# Substitutions in a nanobody directed at a J domain-containing protein

The target, a J domain-containing protein: MNYYDILGVDENADSESIKKAYKKLAKKHHPDLNPENVKSSEEHFKKINEAYHVLIDDKEREKYDQFGSEYIPRKAPQWQATNVWTGTWDYIR

The starting binder, a 122-residue nanobody: QVQLVESGGGLVQAGGSLRLSCAASGSNVIFFSPGWYRQAPGKQRELVAVILPGGPTYYADSVEGRSTISSDNAKNTVYLQLSSLKPEDTAVYYCNAYALDPSNRGDLYKYWGQGTQVTVSS

Folding the sequences together gives this model.
């Protein structure tokens, strides 16, 4: 099941469609709002956020579309630690 | 090393107000869906408020109408404004946020602060 299937969007979906699908699914499966099914909710929430993180970023999406399921995520062994709160709500706007 | 650090707790009279702060520091991770939980002595930890993906806020029934969660992305800080405080609001307040680890495909981590004590006297 690819990232487009996880979000329930077409492979040609624009960023607005991807954001809309993500917001709906992230709310539905939010673990804080599903205390009776935390493990199941966290599994869905994890998949949704992984798909969104890749598909909403034009450069990452281009790599994903090129390599499909063989895409190696943004592994940066040289990633420098920073004291930066990036604000995840910026993903959602 | 990722840390969430709460501040702003203290002793306050019933009917008073406090603003709690949660500042993120540490590694280059992407935080999202920040929230607040609290735990009173002898009770289970309970959700207080959360910012949902997309921006909507959610509040537990016990604090709805008396609390506001907000954020300042420039300061990497999330706030919880508590008003009309009751002795029943006495608890340790913990902030939390999810982080997606981009180096570890699909791994989702929930980070917690150490907590800040709020004590409401009658």
């Amino acid at each position: 099941m690819n990232y487009y299937d996880i979000l329930g969007v077409d492979e040609n979906a624009d960023s607005e469609s991807i954001k809309k699908a993500y917001k709906k699914l992230a709310k539905k499966h939010h673990p804080d709002l599903n205390p009776e099914n935390v493990k199941s909710s966290e599994e869905h929430f994890k998949k949704i956020n992984e798909a969104y993180h890749v598909l909403i970023d034009d450069k990452e999406r281009e790599k994903y579309d090129q390599f499909g399921s063989e895409y190696i995520p943004r592994k940066a062994p040289q990633w420098q630690a920073t004291n930066v709160w990036t604000g995840t709500w910026d993903y959602i706007r | 090393q990722v840390q969430l650090v709460e501040s702003g707790g203290g002793l306050v009279q019933a009917g008073g107000s406090l603003r709690l702060s949660c500042a993120a520091s540490g590694s280059n991770v992407i935080f999202f869906s920040p929230g607040w939980y609290r735990q009173a002595p002898g009770k289970q930890r309970e959700l207080v408020a959360v910012i949902l993906p997309g921006g909507p806020t959610y509040y537990a029934d016990s604090v709805e109408g008396r609390s506001t969660i907000s954020s300042d992305n420039a300061k990497n800080t999330v706030y919880l404004q508590l008003s009309s405080l009751k002795p029943e609001d006495t608890a340790v307040y913990y902030c939390n946020a999810y982080a997606l680890d981009p180096s570890n495909r699909g791994d989702l981590y929930k980070y917690w602060g150490q907590g800040t004590q709020v004590t409401v006297s009658s």

The site spans the target's helices and two loop regions. In the starting complex, CDR2 lies against target Y22, A26 and K27, while framework Y37 and CDR3 K110 engage D32 in the target's H30-P31-D32 motif. CDR3 also runs along target F45, K46, E50 and H53 and reaches P73. W85, in the target's tail, sits among binder side chains that include F31, P34 and V78.

Numbering is sequential along each chain, with no antibody scheme applied. All structures and binding outcomes here come from computation, and none has been measured. Each trial is built on and compared with the best design so far, called the reference.

## Trial 1: G54L

G54 in CDR2 has no side chain and only grazes target K23 and I92. Placing leucine here is expected to enhance affinity, and G54L enters the reference.

L54 rests against target K19, Y22 and K23, and binder P56 now meets K23 too, although binder L4 leaves target W85. Lysine has a long hydrocarbon stem beneath its charge, so two lysines and a tyrosine can offer a fairly greasy surface. Leucine probably covers what glycine leaves bare.

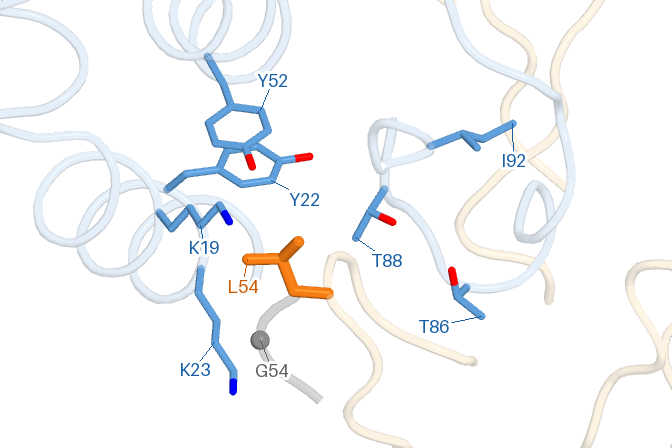
G54L beside target K19, Y22 and K23, with the old residue in gray, the new side chain in orange and target residues in blue. Here and below, any dashes link polar atoms that lie close in one sampled model; the text follows the consensus of the predictions, so the two can differ.

## Trial 2: F32V and R105L

F32 in CDR1 contacts target F45, N49 and G87, while R105 in CDR3 lies against target I72 in the reference. With valine and leucine in their places, the design is predicted to bind better, and both substitutions are carried forward.

L105 fits against target H53, P73 and K75 and makes a backbone hydrogen bond with P73. V32 only brushes its neighbours, but new hydrogen bonds join the backbones of binder F31 and target V84, and link binder Y98 to target E42. Leucine's nonpolar packing is a plausible cause, though the room freed by valine could also contribute.

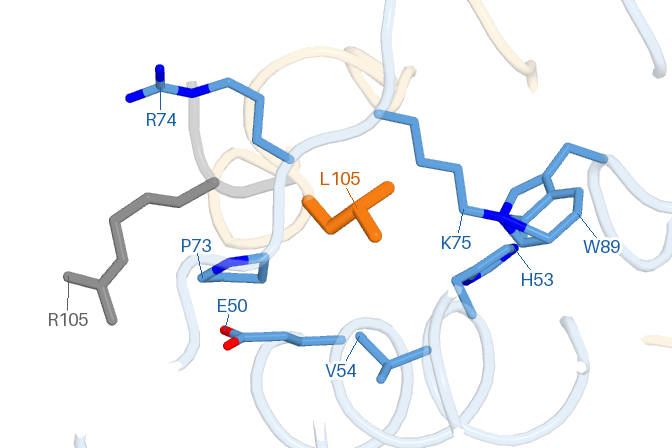
R105L with target H53, P73 and K75.

## Trial 3: I30D, F31A and L105Y

I30 touches target W89, F31 lies on target N83 and W85, and L105 holds its contacts with target H53, P73 and K75. Together the three substitutions are expected to reduce affinity, so the reference stands.

D30 meets target W79, and A31 keeps W85 but loses the backbone bond to target V84. Y105 hydrogen-bonds to target H53 while giving up the bond to P73. Removing two hydrophobic side chains from beside tryptophans may be costly, as may losing the backbone bonds, and the effects cannot be separated.

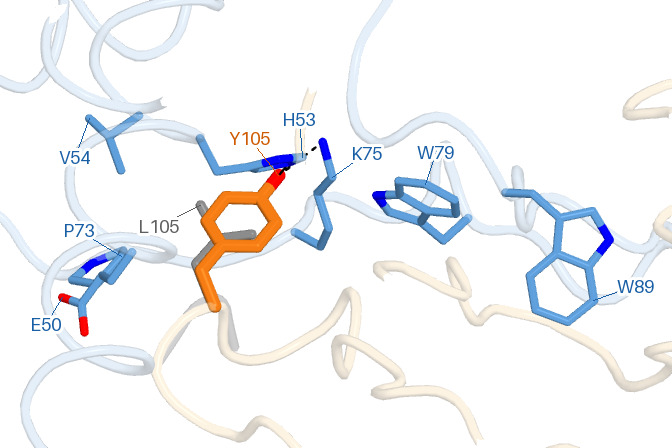
L105Y near target E50, H53 and K75.

## Trial 4: P34F and L54V

P34 sits against target W85, and L54 spans target K19, Y22 and K23. Enlarging the first and shortening the second gives a design predicted to bind worse, and neither change is kept.

The binder shifts, and F34 finds no lasting partner. V54 retains target Y22 and K23 and adds Y52, but no longer reaches K19. Binder A24 also leaves target W85, so thinner packing around that tryptophan is as plausible a cause as valine's shorter reach.

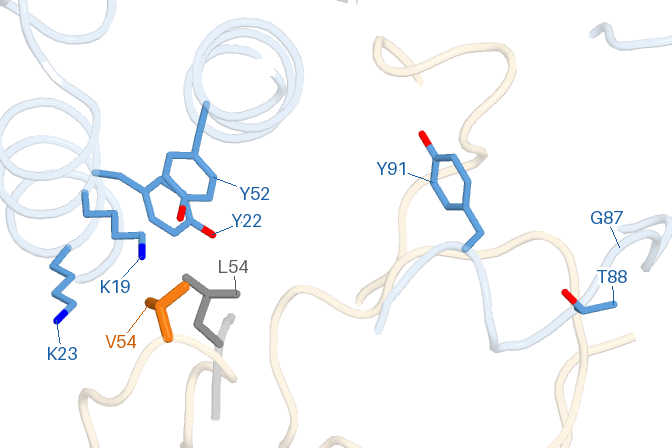
L54V among target K19, Y22, K23 and Y52.

## Trial 5: P53Q

P53 in CDR2 nestles among target Y22, A26 and F45. Glutamine at this position is expected to reduce affinity sharply, and proline stays.

Of those three partners, Q53 keeps only Y22, and the pose moves. A flexible polar amide is probably a poor match for this nonpolar patch, whereas proline supplies a compact hydrocarbon ring and also restrains the loop.

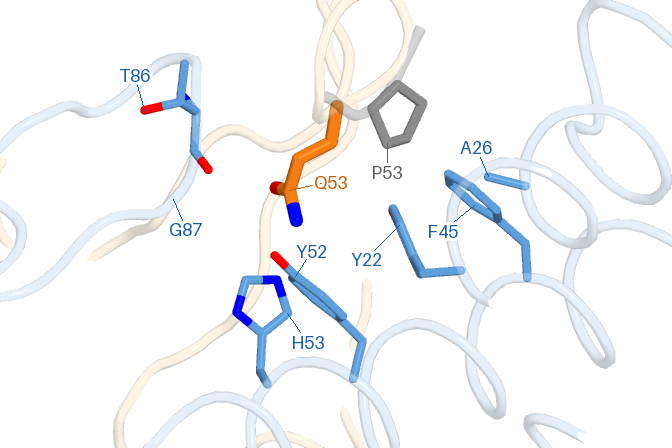
P53Q with target Y22, A26 and F45.

## Trial 6: L108Y

L108 in CDR3 lies along a target helix, touching F45, K46 and N49. The tyrosine variant is predicted to bind far worse and is set aside.

Y108 still contacts target F45 and K46 and loses only N49. That small difference hardly explains so large a penalty, although a long, flat ring may fit the helix less closely than branched leucine.

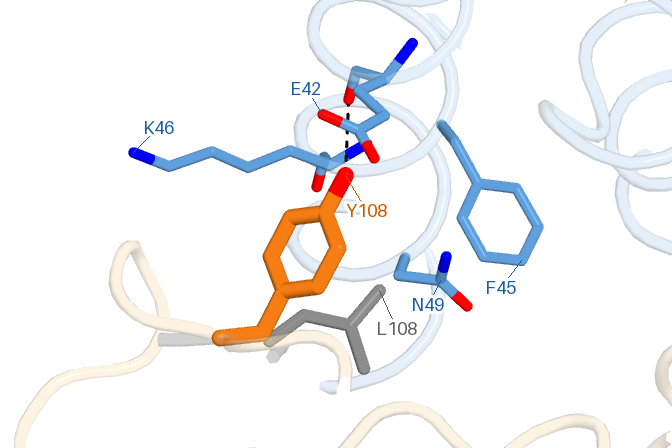
L108Y alongside target E42, F45, K46 and N49.

## Trial 7: G26A and S103T

G26 makes a backbone hydrogen bond to target N83, and S103 skims target P73, R74 and K75. Adding a methyl group to each leaves predicted affinity essentially unchanged, and the reference is retained.

T103 settles on target K75, while A26 loses the hydrogen bond. In the shifted pose, binder I30 gains target H53, but binder P34 and V78 leave target W85. The gains and losses may roughly cancel.

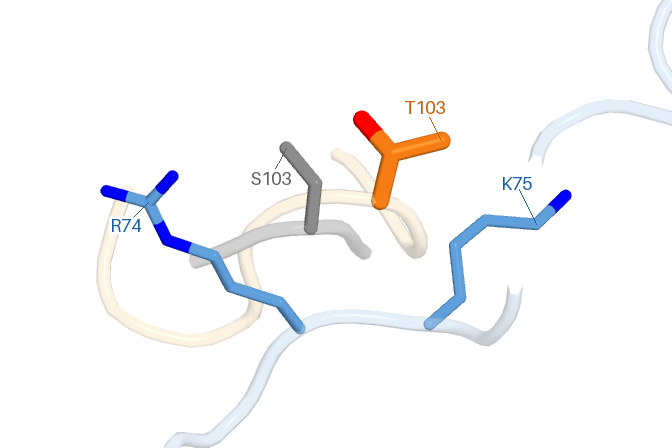
S103T next to target R74 and K75.

## Trial 8: G26L, P56A and L108D

G26 bonds to target N83, P56 leans on target K23, and L108 covers target F45, K46 and N49. A large loss of affinity is expected from this combination, which is dropped.

Neither L26 nor D108 holds a stable contact, and A56 scarcely reaches target K23. Aspartate might seem a natural partner for target K46, yet no salt bridge appears. Uncovering target F45 at this position is a likely cost, though the other two substitutions also remove contacts.

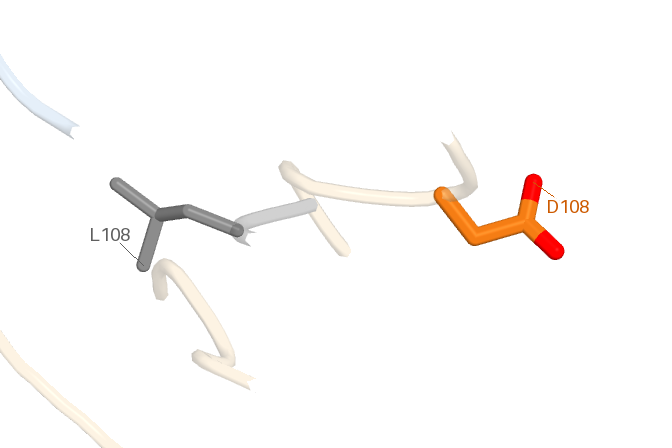
L108D, with the old binder laid onto the new pose and no target residue close enough to be drawn.

## Trial 9: L54D and K110N

L54 covers target K19, Y22 and K23, and K110 forms a salt bridge with target D32. The double variant is predicted to bind much worse, leaving the reference as it is.

D54 does form a salt bridge with target K23, but abandons K19 and Y22. N110 loses the bridge to target D32, and the binder shifts, pulling its F31 off target W85. A surface ion pair must compete with water, and this one probably cannot repay the lost packing and the broken bridge.

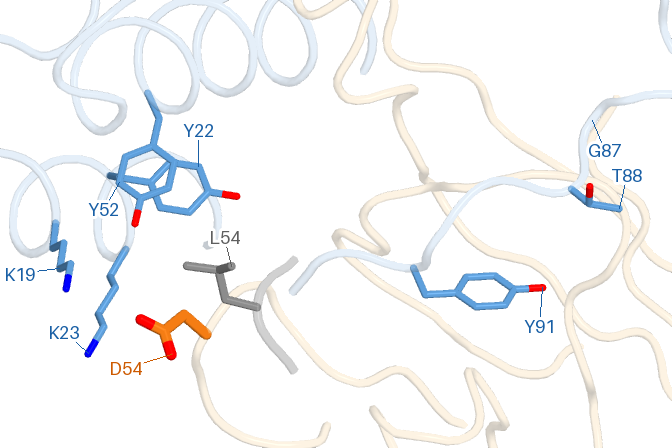
L54D with target K19, Y22 and K23.

## Trial 10: Y58I

Y58 in CDR2 rests on target L33. Although isoleucine is also hydrophobic, the substitution is expected to reduce affinity greatly and is not adopted.

I58 still touches target L33, but the pose changes and binder P56 leaves target K23. The local contact does not account for the result. Tyrosine may help set the angle at which CDR2 meets the target.

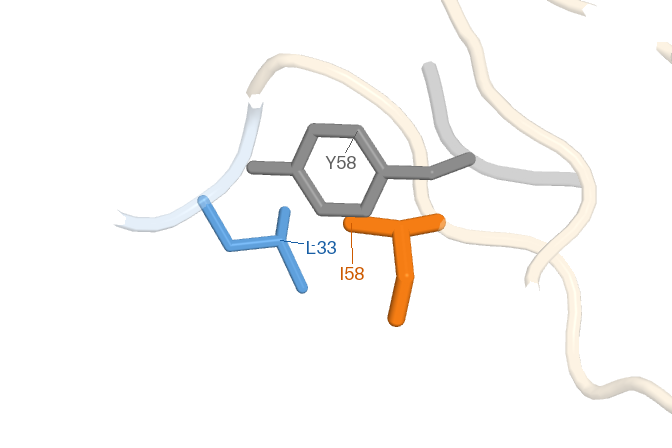
Y58I beside target L33.

## Trial 11: P53Y and K110R

P53 occupies the patch formed by target Y22, A26 and F45, while K110 pairs with target D32. With tyrosine and arginine, predicted binding is far worse, and both are discarded.

R110 preserves the salt bridge. Y53 keeps target Y22 but trades A26 and F45 for Y52 and G87, and hydrogen bonds to target V84 and W85 disappear. Glutamine at 53 loses the same two partners, so suspicion falls on replacing proline, though arginine is not tested alone.

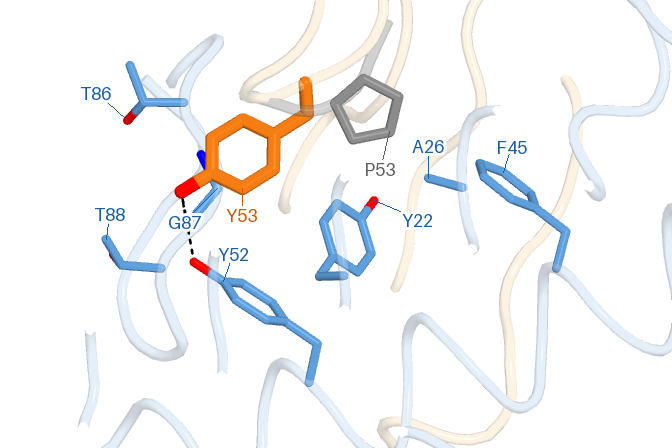
P53Y among target Y22, A26, F45, Y52 and G87.

## Trial 12: I30V, I51N and S103L

I30 contacts target W89, whereas I51 has only a glancing contact with target T86, as S103 does with target P73 through K75. This set is predicted to bind worse and is not carried forward.

V30 moves to target T86, N51 meets target W89 and bonds to the backbone of T88, and L103 lies on target K75. Binder P56 loses target K23. With so much gained, the contacts offer no clear explanation. Position 51 usually faces the nanobody core, where asparagine could be unsettling.

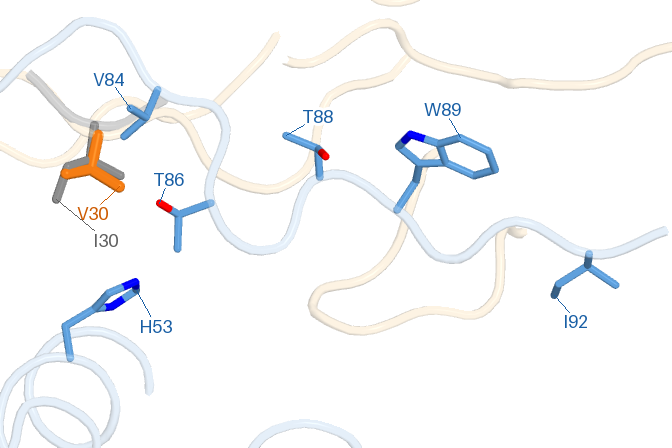
I30V near target T86, T88 and W89.

## Trial 13: V32L, L54A and G106T

V32 sits loosely near target Y22, F45, N49 and the tail, L54 covers target K19, Y22 and K23, and G106 just reaches target E50. These substitutions are expected to reduce affinity substantially, and the reference holds.

L32 gains no firm contact, A54 touches target K23 and I92 but loses K19 and Y22, and T106 meets target P73. As the pose shifts, binder A24 and P34 exchange target W85 for W89. Alanine plausibly undoes the benefit of G54L, though the rearrangement clouds attribution.

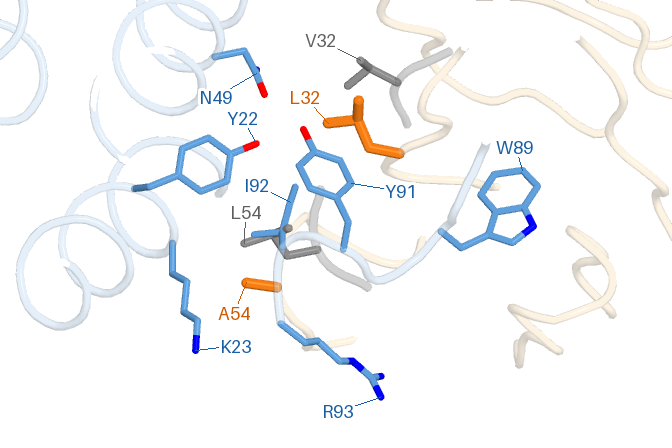
L54A and V32L with target Y22, K23, N49, Y91 and I92.

## Trial 14: P34M, P102R and G106R

P34 touches target W85, P102 shares a backbone hydrogen bond with target K75, and G106 lies at the fringe of target E50. The triple variant is predicted to bind better and becomes the reference.

In a shifted pose, M34 lies against target W89. R102 keeps the bond to target K75, packs along that residue and adds a hydrogen bond to the backbone of A76. R106 forms a salt bridge with target E50 and contacts P73. Binder I30 gains target H53 and K75, while some contacts go, including that of binder P53 with target A26. Unlike L54D, G106R adds an ion pair without sacrificing a hydrophobic side chain. That may help, but the credit belongs to the three together.

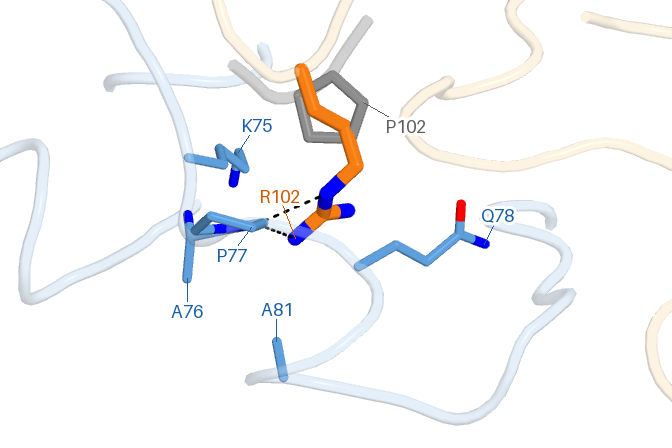
P102R alongside target K75, A76 and P77.

## Trial 15: L54Y and Y58F

In the new reference, L54 contacts target K19 and K23, and Y58 remains on target L33. Affinity is expected to fall steeply with this pair, so neither is retained.

Y54 keeps target K19 and hydrogen-bonds to target Y52, but leaves K23. F58 touches target K27 and L33. Nearby, binder L52 loses target K27 and H30, and binder T57 loses its backbone bond to K27. The damage seems to be spread along CDR2, and either the larger ring or the missing hydroxyl could start it.

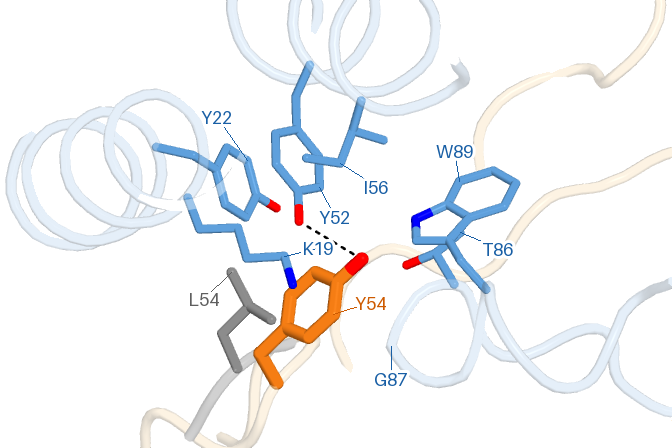
L54Y with target K19, Y22 and Y52.

## Trial 16: Y58F, L100I and L105M

Y58 touches target L33, L100 touches target N49 and H53, and L105 lies along target P73, R74 and K75, with a backbone bond to P73. Conservative as the changes look, the design is predicted to bind far worse and is rejected.

F58 keeps its partner, but the pose moves, I100 comes away from the target, and M105 retains only target R74. Leucine's particular shape probably matters in CDR3. Y58F is also present in the previous trial, so a cost from losing the hydroxyl remains possible.

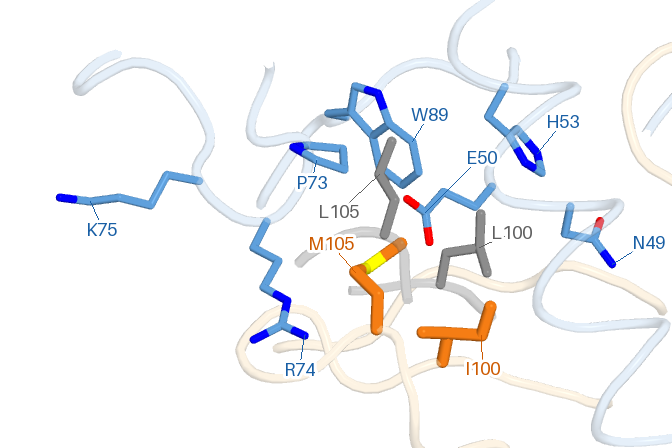
L105M and L100I near target N49, H53, P73, R74 and K75.

## Trial 17: R102A and N104M

R102 engages target K75 and A76, while N104 only skirts target P73 and R74. The two substitutions are expected to reduce affinity, and the reference is unchanged.

A102 barely reaches target A81, and M104 gains nothing firm. The pose shifts, breaking the backbone bond between binder L105 and target P73. This suggests that R102 helps hold CDR3 against the target loop, although methionine may share the blame.

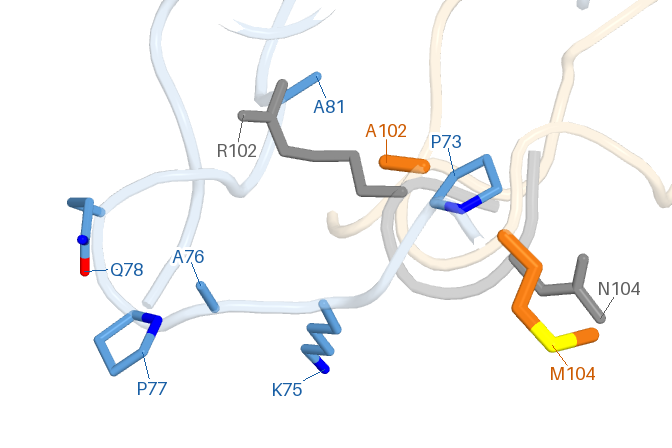
R102A and N104M with target P73, K75, A76 and A81.

## The final design

The best design overall is the one from trial 14: QVQLVESGGGLVQAGGSLRLSCAASGSNVIFVSMGWYRQAPGKQRELVAVILPLGPTYYADSVEGRSTISSDNAKNTVYLQLSSLKPEDTAVYYCNAYALDRSNLRDLYKYWGQGTQVTVSS

It carries F32V, P34M, G54L, P102R, R105L and G106R. It is predicted to bind far better than the starting nanobody, and its interface is modelled with confidence.

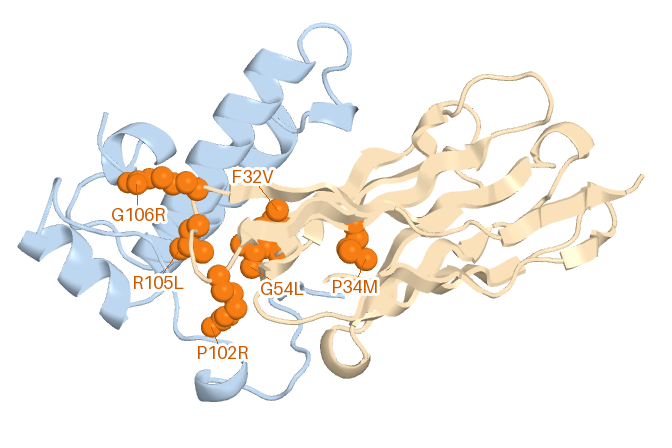
The whole final complex, with the target in pale blue, the binder in pale orange and side chains that differ from the start as orange spheres.

## What this target wants from a binder

On the target's helices, the predictions favor compact nonpolar side chains. The clearest evidence comes from single substitutions: leucine at binder position 54 against target K19 and K23, proline at 53 beside target Y22, and leucine at 108 on target F45 and K46. Beside target L33, position 58 prefers tyrosine to isoleucine.

Evidence elsewhere comes from grouped substitutions and is less certain. It favors L100 against target N49 and H53, L105 and R102 along the target loop from P73 to A76, and hydrophobic F31 and M34 against the tail's W85 and W89, with valine at 32. Polar groups appear to suit places with a defined partner, as with binder R106 at target E50. Binder Y37, N96 and Y98 all hydrogen-bond to target D32 in the final model, though none is varied.

The predictions argue against replacing P53, putting tyrosine at 108, or exchanging hydrophobic contacts for aspartate merely because a target lysine is near. They also counsel caution with conservative swaps in CDR2 and CDR3, since a design can keep a local contact and still lose others as the binder shifts.